The target is a CopG family ribbon-helix-helix protein from the Asgard group.

Target sequence: MPIVAVSMPESDLEELERLQEIGGFASRSDVVRHALQSLLAEHRSLESLEGEVTAVITVMYSDKGKSSGCSKVQHEHSHLLSAIMHAHSNKGGCVDVMVAKGDSGEIRTFLRDLRMQKPVMRVFVNVIGR

Starting binder: MSEEEKEGGVAEFEIEDKDPGGDEITIRVTFFGKSPEDIREMMKDVDRYIEYLKELLAEVEEEEKQ

Computed backbone of the complex, before any changes:
């Protein structure tokens, strides 16, 4: 089994250790392995699909800056969207949950464009139908 | 989406609520190019989506503190 050294911010390490404890993982390495498997499963799910798919896309971001890049990306891909559920708090945090239906390649492009926006913290995709 | 589906209209509603941390939140839900029946079907899950959005907002607020 190869040994790999990974550098990360202290806050990320604290979250990893918290996940280990709360999630009942035997080691920090088990947390990392599970996280990798989850990310790989997400990637393979969308990458292995062809043709029309239905996906729920979740974007978590901050509106503390003046960025409106997420709105612009959503507008540019609006033909894919059946629904947008937007939530924001008076403290500046924002979430969009979107139902998208279209060609899997177009949805992959949409996800990539969203992930490139600076205020975006996380993007999740959940494929729910074809 | 077909041109007919886009011209089927846009339905939107907005609510004010509180996240688990007690902060005031605004939730806006927009449906595009859907028939009234499609919108009613999607509305059956709205309470679940609202709760999920609240949890995600709490997560964003926590990450911003770090």

All structures and binding effects described here are inferred by computation, not observed in experiments.

Problem: Round 1 makes the binder mutations p.Phe31Tyr, in its second strand, and p.Glu59Trp, in its helix. Phe31 rests against target Ala83, and Glu59 against target Met60. How do the larger side chains fare?

Solution: The variant ranks far lower than its parent, the starting design, which is kept. No reliable bound arrangement emerges, so contacts cannot show which mutation is responsible.

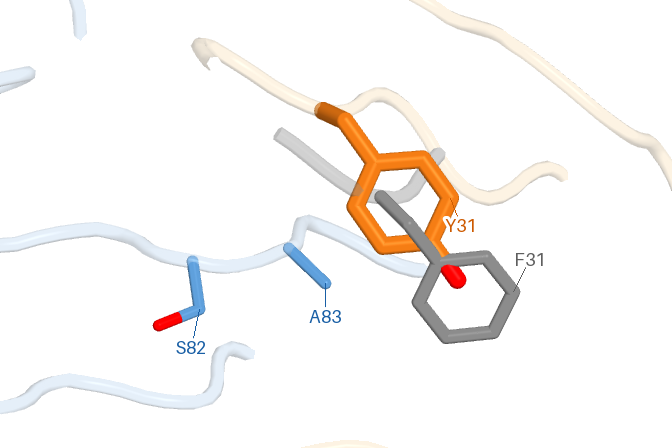
The p.Phe31Tyr site beside target Ser82 and Ala83, with the old side chain gray, the new one orange and target residues blue. Each close-up shows one of several predicted models, with close polar atoms joined by dashes; the text counts only contacts that most of the models share.

Problem: Round 2 combines p.Asp23Asn and p.Phe31Tyr in the second strand with p.Lys6Arg and p.Lys34Tyr in loops. Asp23 forms a salt bridge with target Lys91, Phe31 meets target Ala83, and neither loop lysine has a lasting contact. What follows?

Solution: The rank is about the same, and the parent stays. Asn23 touches target Lys91 without the bridge, and Tyr31 still meets target Ala83. Tolerance of tyrosine here casts suspicion on Trp59 in round 1.

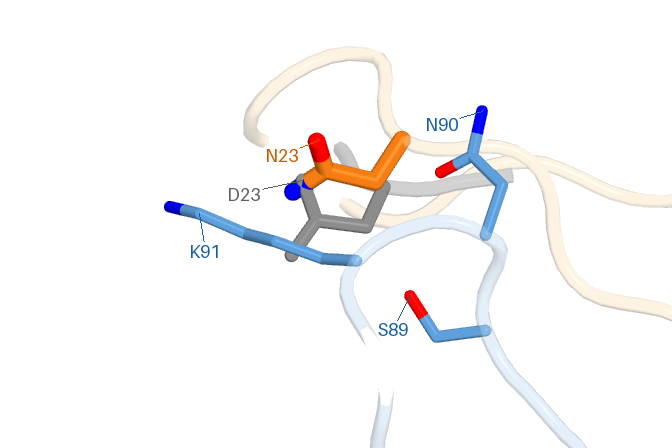
The p.Asp23Asn site near target Ser89, Asn90 and Lys91, with the old binder overlaid on the new pose.

Problem: In the binder's second strand, Val29 lies against target Met85. What does p.Val29Met do in round 3?

Solution: It ranks higher and becomes the parent. Met29 has the same partner, so the likely gain is a closer fit of its longer, flexible, nonpolar side chain against the target methionine.

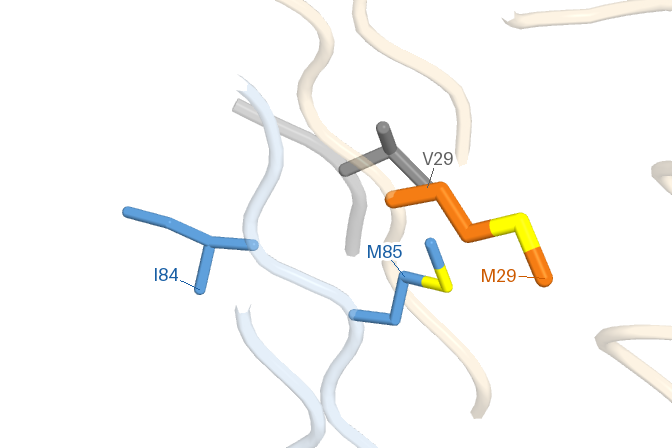
The p.Val29Met site beside target Ile84 and Met85.

Problem: Round 4 brings p.Glu24Ser to the strand and p.Tyr49His, p.Leu53Met and p.Glu59Ala to the helix. Glu24 shares a backbone hydrogen bond with target Asn90, Tyr49 touches target Met85, Leu53 covers target Met85, Ala87 and Val97, and Glu59 grazes target Met60. Does the rank move?

Solution: Hardly, so the parent is retained. Those contacts persist, and Met53 also reaches target His86, apparently without net benefit.

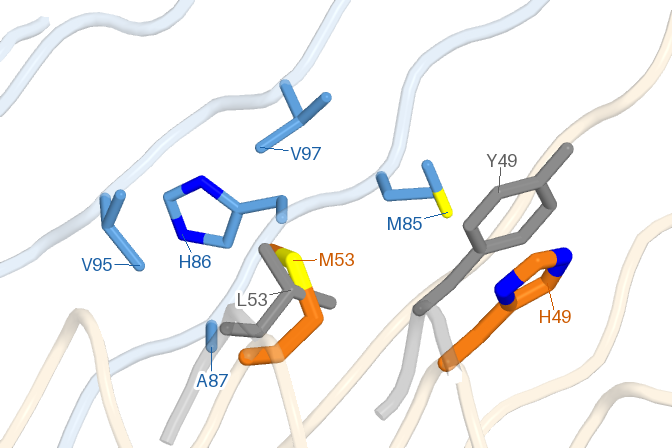
The p.Leu53Met and p.Tyr49His sites with target Met85, His86, Ala87, Val95 and Val97.

Problem: Round 5 tries p.Glu24Tyr with the helix mutations p.Tyr49Lys, p.Glu61Arg and p.Glu64Pro. The old residues contact target Asn90, Met85, Ser89 and Met121, respectively. How does this compare?

Solution: It ranks about level and is set aside. Arg61 touches target Ser89 without the former hydrogen bond, and Pro64 has no stable contact. Tyr24 keeps its backbone bond and Lys49 still meets target Met85, suggesting that both positions accept varied chemistry.

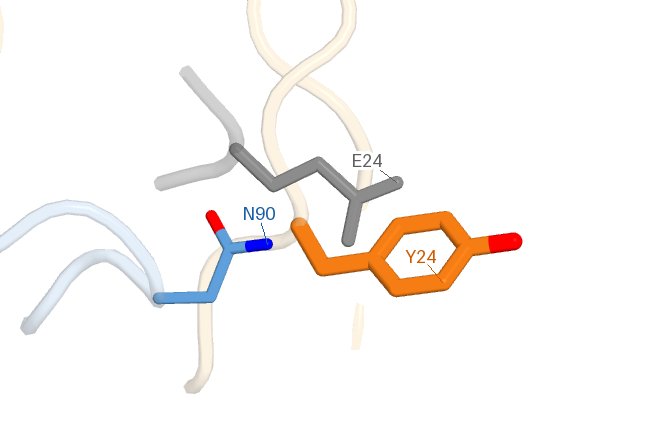
The p.Glu24Tyr site beside target Asn90.

Problem: The binder's strand residue Arg28 pairs backbone to backbone with target His86. What happens when p.Arg28Gln removes its charge in round 6?

Solution: The rank barely shifts, and the parent stands. Gln28 keeps the pairing, so the positive charge seems dispensable.

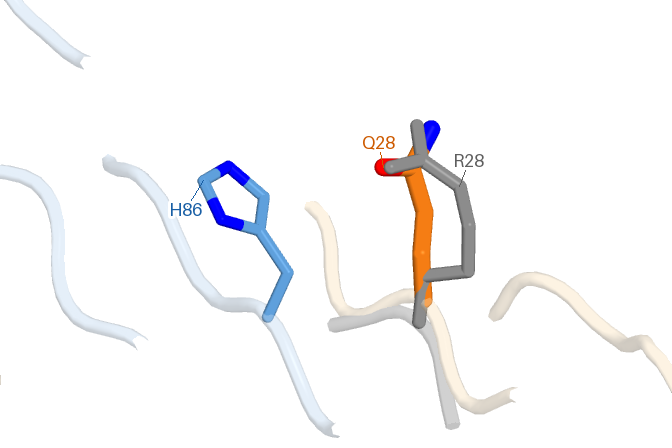
The p.Arg28Gln site beside target His86.

Problem: Round 7 joins p.Glu24Arg to p.Glu63Leu. Strand residue Glu24 bonds to the backbone of target Asn90, while Glu63, late in the helix, touches target Met121 and forms a salt bridge with target Arg122. What is the result?

Solution: The pair ranks higher, and both mutations carry forward. Arg24 keeps the backbone bond, and Leu63 lies against target Met121 and Arg122. Nonpolar packing may be worth more here than the salt bridge, though neither mutation is tested alone.

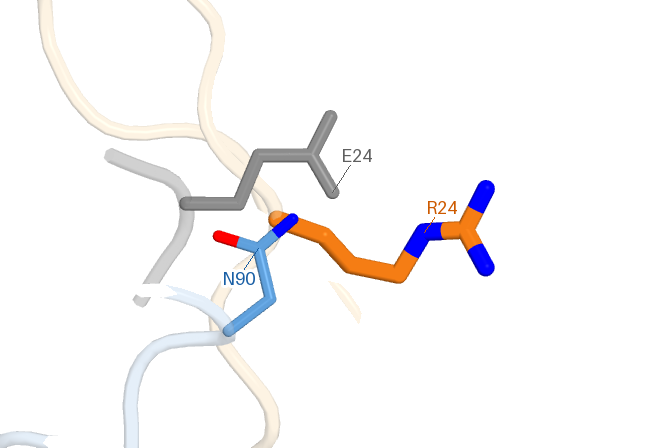
The p.Glu24Arg site beside target Asn90.

Problem: Round 8 makes p.Asp23Asn alone, at the strand position that forms a salt bridge with target Lys91. Does the charge matter?

Solution: The variant ranks alongside the parent, which remains. Asn23 loses the bridge but still touches the lysine, so this charge pair appears to contribute little here.

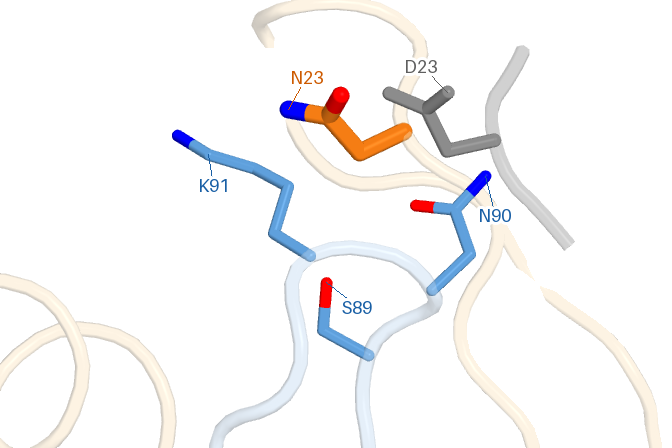
The p.Asp23Asn site near target Ser89, Asn90 and Lys91.

Problem: Binder Lys6 sits in a loop without persistent target contact. What comes of p.Lys6Val in round 9?

Solution: The rank is essentially unchanged, and the mutation is dropped. Val6 finds no partner either, which probably explains the indifference.

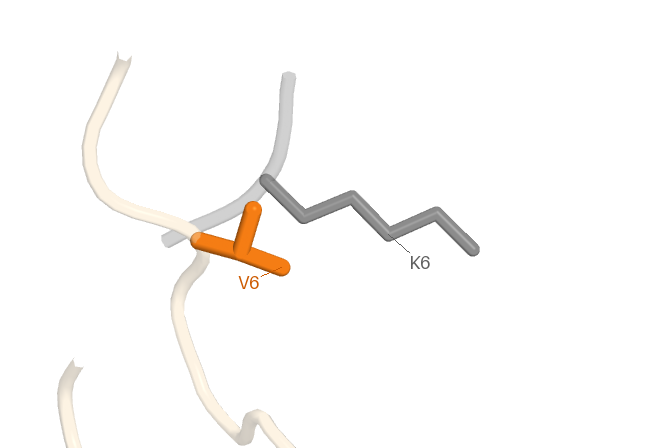
The p.Lys6Val site, with the old binder overlaid on the new pose and no target residue near enough to draw.

Problem: Round 10 pairs p.Ile25Phe in the strand with p.Glu62Asp in the helix. Ile25 only brushes target His88, and Glu62 has no regular target partner. How does the pair do?

Solution: It ranks lower and is discarded. Phe25 leans on target Ser89, while Asp62 stays out of the interface. The ring may fit awkwardly, or aspartate, a poorer helix former, may unsettle the helix.

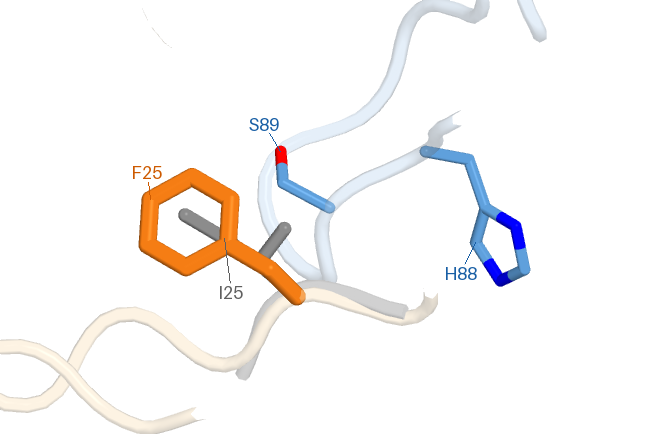
The p.Ile25Phe site beside target His88 and Ser89.

Problem: Round 11 introduces p.Arg24Pro in the strand and p.Tyr49Asn, p.Leu57Ile and p.Glu64Leu in the helix. Arg24 bonds to the backbone of target Asn90, Tyr49 meets target Met85, Leu57 spans target Ala87 to Ser89 and Gly93 to Val95, and Glu64 touches target Ser62. Where does this land?

Solution: It ranks higher, and all four mutations enter the parent. Pro24 trades the backbone bond for packing against target Asn90, Asn49 retains target Met85, and Ile57 contacts target Ala87, Ser89, Cys94 and Val95. Leu64 shifts to target Gly92 and Met121, plausibly extending the helix's nonpolar face, but the credit cannot be divided.

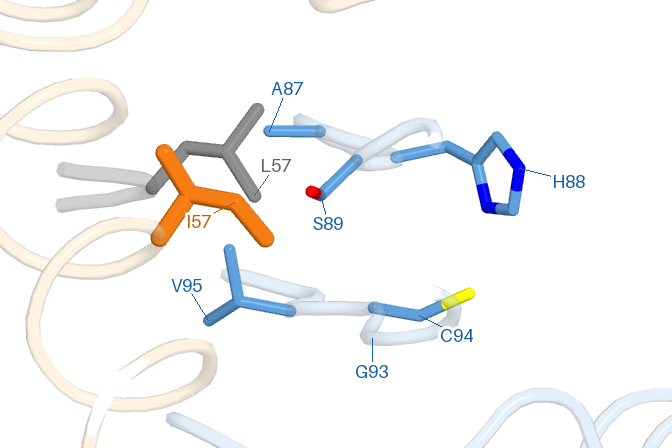
The p.Leu57Ile site among target Ala87, His88, Ser89, Gly93, Cys94 and Val95.

Problem: Round 12 revisits p.Asp23Asn and p.Leu53Met together. Asp23 pairs its charge with target Lys91, and Leu53 covers target Met85, Ala87 and Val97. What happens on this parent?

Solution: The combination ranks lower and is not kept. Met53 adds target His86 and Val95, but target Lys91 loses its salt bridges to binder positions 19, 23 and 61. Both mutations are tolerated in earlier parents, so the cost may come from combining them or from greater reliance on that charge cluster.

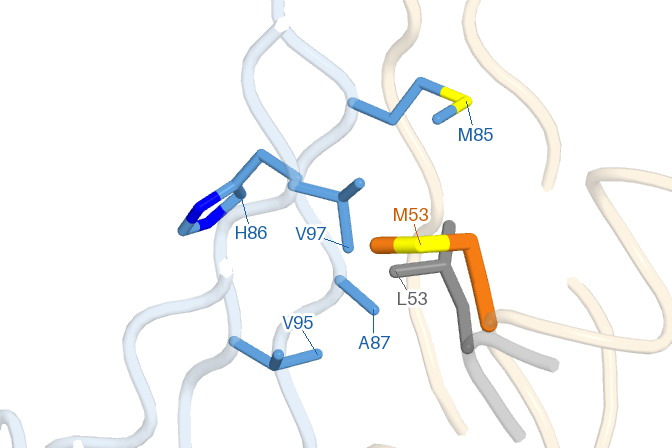
The p.Leu53Met site with target Met85, His86, Ala87, Val95 and Val97.

Problem: Round 13 makes p.Glu5Leu, p.Ile25Met, p.Arg28Met and p.Glu61Trp. Loop residue Glu5 lacks a consistent contact, while strand residues Ile25 and Arg28 meet target Ser89 and His86, respectively. Helix residue Glu61 hydrogen-bonds to target Ser89 and forms a salt bridge with target Lys91. What is the effect?

Solution: The variant ranks far lower, leaving the parent in place. It cannot be placed dependably on the target. Bulky tryptophan at a polar site is one suspect among the four mutations.

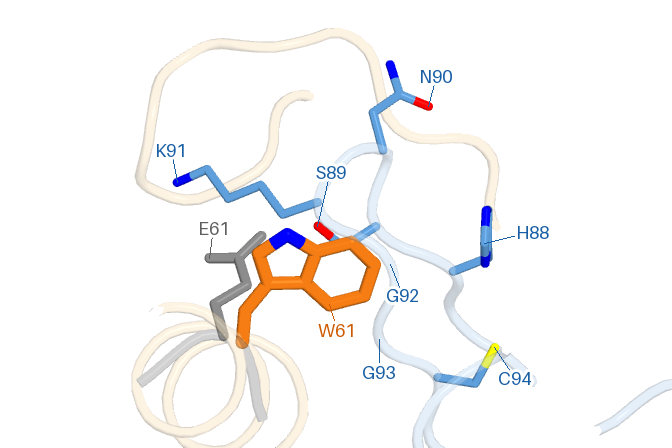
The p.Glu61Trp site near target His88 through Cys94, with the variant overlaid on the earlier design's pose.

Problem: Round 14 reverses a strand charge with p.Arg28Glu, where the binder's backbone pairs with target His86. How does it rank?

Solution: Far lower, so Arg28 stays. The backbone bond survives, although binder Asp19 loses its bridge to target Lys91 and the helix loses packing against target Ser89. Since glutamine is tolerated in round 6, the negative charge is the likely problem, but the local contacts do not show why.

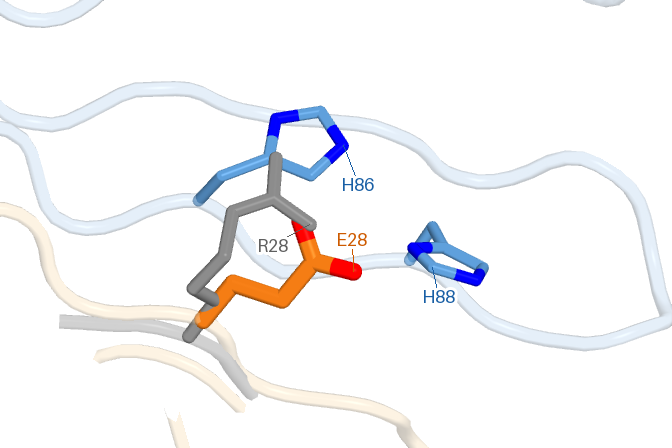
The p.Arg28Glu site beside target His86 and His88.

Problem: Round 15 combines p.Thr26Asn, p.Phe32Ile, p.Leu63Ala and p.Gln66Arg. In the strand, Thr26 pairs with target His88, and Phe32 covers target Ser82 and Ile84. Helix residue Leu63 meets target Met121 and Arg122, and terminal Gln66 skims target Ser11. What results?

Solution: The design ranks far lower and is dropped. Backbone pairing holds and Arg66 rests on target Ser11, but Ile32 loses target Ile84 and Ala63 loses target Arg122. Reduced nonpolar coverage may explain the fall.

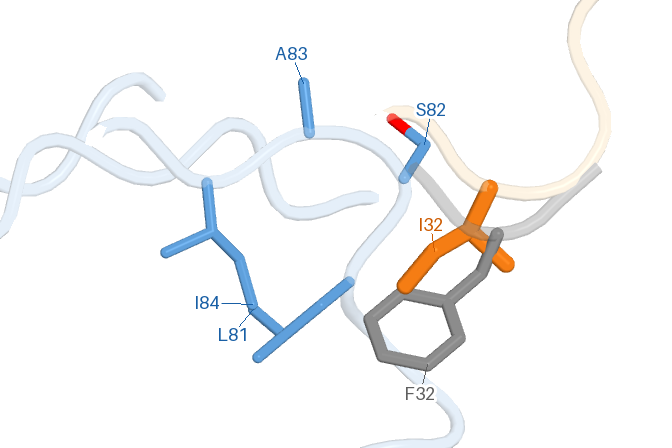
The p.Phe32Ile site with target Leu81, Ser82, Ala83 and Ile84.

Problem: Round 16 couples p.Arg28Glu, opposite target His86, with p.Leu53Met, over target Met85, Ala87 and Val97. How do they behave together?

Solution: They rank far lower, and the parent holds. No trustworthy complex is predicted. Glu28 is the likelier cause, given its effect alone.

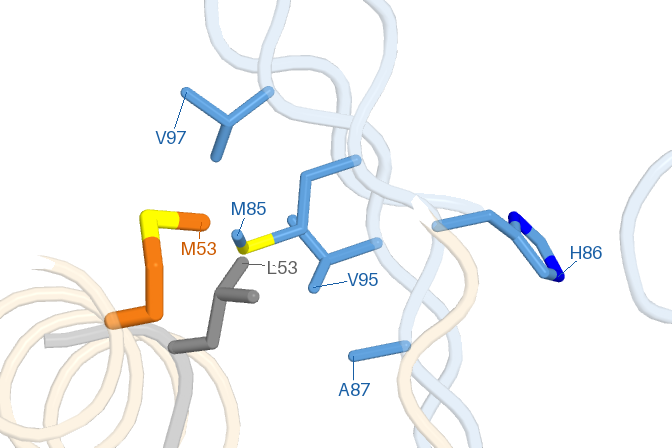
The p.Leu53Met site near target Met85, His86, Ala87, Val95 and Val97.

Problem: Round 17 places p.Pro24Thr and p.Thr26Phe in the strand, opposite target Asn90 and His88, and p.Val60Ser and p.Glu61His in the helix. Val60 touches target Met60 and Gly93, and Glu61 engages target Ser89 and Lys91. What changes?

Solution: The variant ranks lower and is passed over. Thr24 restores a backbone bond and Phe26 lies against target His88, but Ser60 and His61 make only glancing contacts. Looser helix contact probably outweighs any gain along the strand.

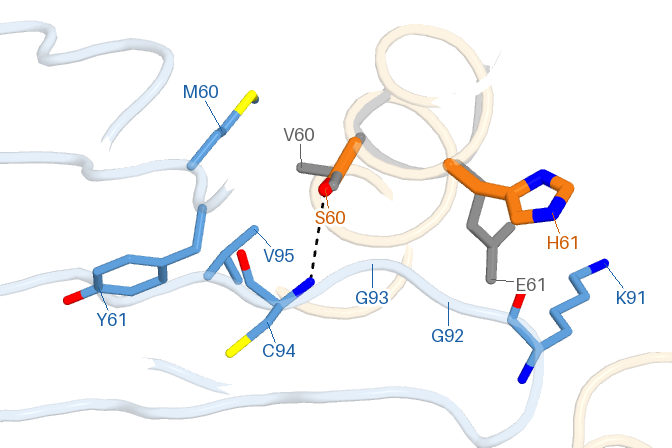
The p.Val60Ser and p.Glu61His sites with target Met60, Tyr61 and Lys91 through Val95.

Problem: Binder Leu56 reaches from the helix to target Met60 and Val95. What does p.Leu56Ala do in round 18?

Solution: It ranks lower, so leucine remains. Ala56 keeps target Val95 but loses target Met60, and binder Asp19 and Glu61 lose their bridges to target Lys91. A methyl group seems too small for this hydrophobic patch.

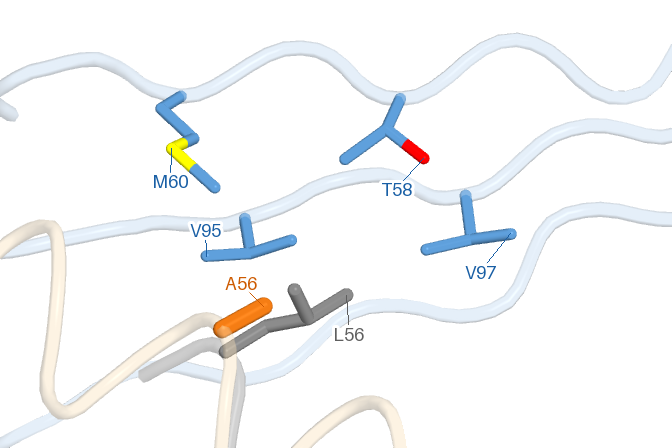
The p.Leu56Ala site with target Thr58, Met60, Val95 and Val97.

Problem: Round 19 makes p.Phe31Leu and p.Phe32His in the strand, with p.Ile57Val and p.Leu64Ile in the helix. The phenylalanines cover target Ser82 to Ile84, Ile57 meets target Ala87, Ser89, Cys94 and Val95, and Leu64 touches target Gly92 and Met121. How does this set fare?

Solution: It ranks lower, and the parent is kept. Leu31 retains target Ala83, but His32 loses target Ile84, Val57 loses target Cys94 and Val95, and Ile64 loses target Gly92. These packing losses, along with lost salt bridges to target Lys91, may add up.

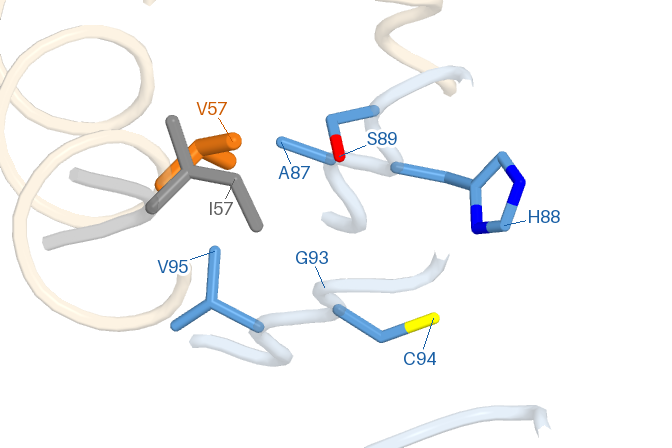
The p.Ile57Val site among target Ala87, His88, Ser89, Gly93, Cys94 and Val95.

The best design comes from round 11 and ranks far higher than the start, with a confidently predicted interface. Relative to the start, it carries p.Glu24Pro, p.Val29Met, p.Tyr49Asn, p.Leu57Ile, p.Glu63Leu and p.Glu64Leu.

Final binder: MSEEEKEGGVAEFEIEDKDPGGDPITIRMTFFGKSPEDIREMMKDVDRNIEYLKELIAEVEELLKQ

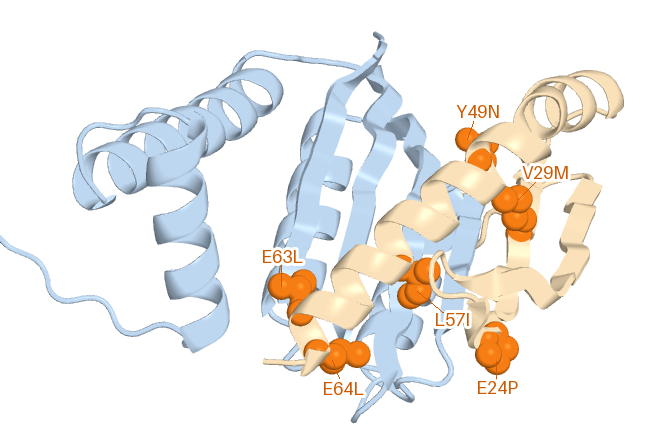
The whole final complex, with the target pale blue, the binder pale orange and side chains that differ from the start as orange spheres.

For this target, the predictions favor a binder strand whose positions 26, 28, 30 and 32 pair through the backbone with target His88, His86, Ile84 and Ser82. Binder Met29 against target Met85 is the only gain traced to a single mutation, and binder Phe32 appears useful for reaching target Ile84.

Along the binder helix, they favor substantial nonpolar side chains: Leu53, Leu56, Ile57 and Val60 over the target surface around Met60, Met85, Ala87 and Val95, and Leu63 and Leu64 at target Met121. Acidic binder residues at 19, 23 and 61 complement target Lys91, while binder positions 24 and 49 accept variety.

The predictions most clearly disfavor glutamate at binder position 28 and alanine at 56. With less certainty, because those mutations come in groups, they also argue against tryptophan at 59 or 61, phenylalanine at 25, and smaller or more polar side chains at 32, 57, 60 and 63.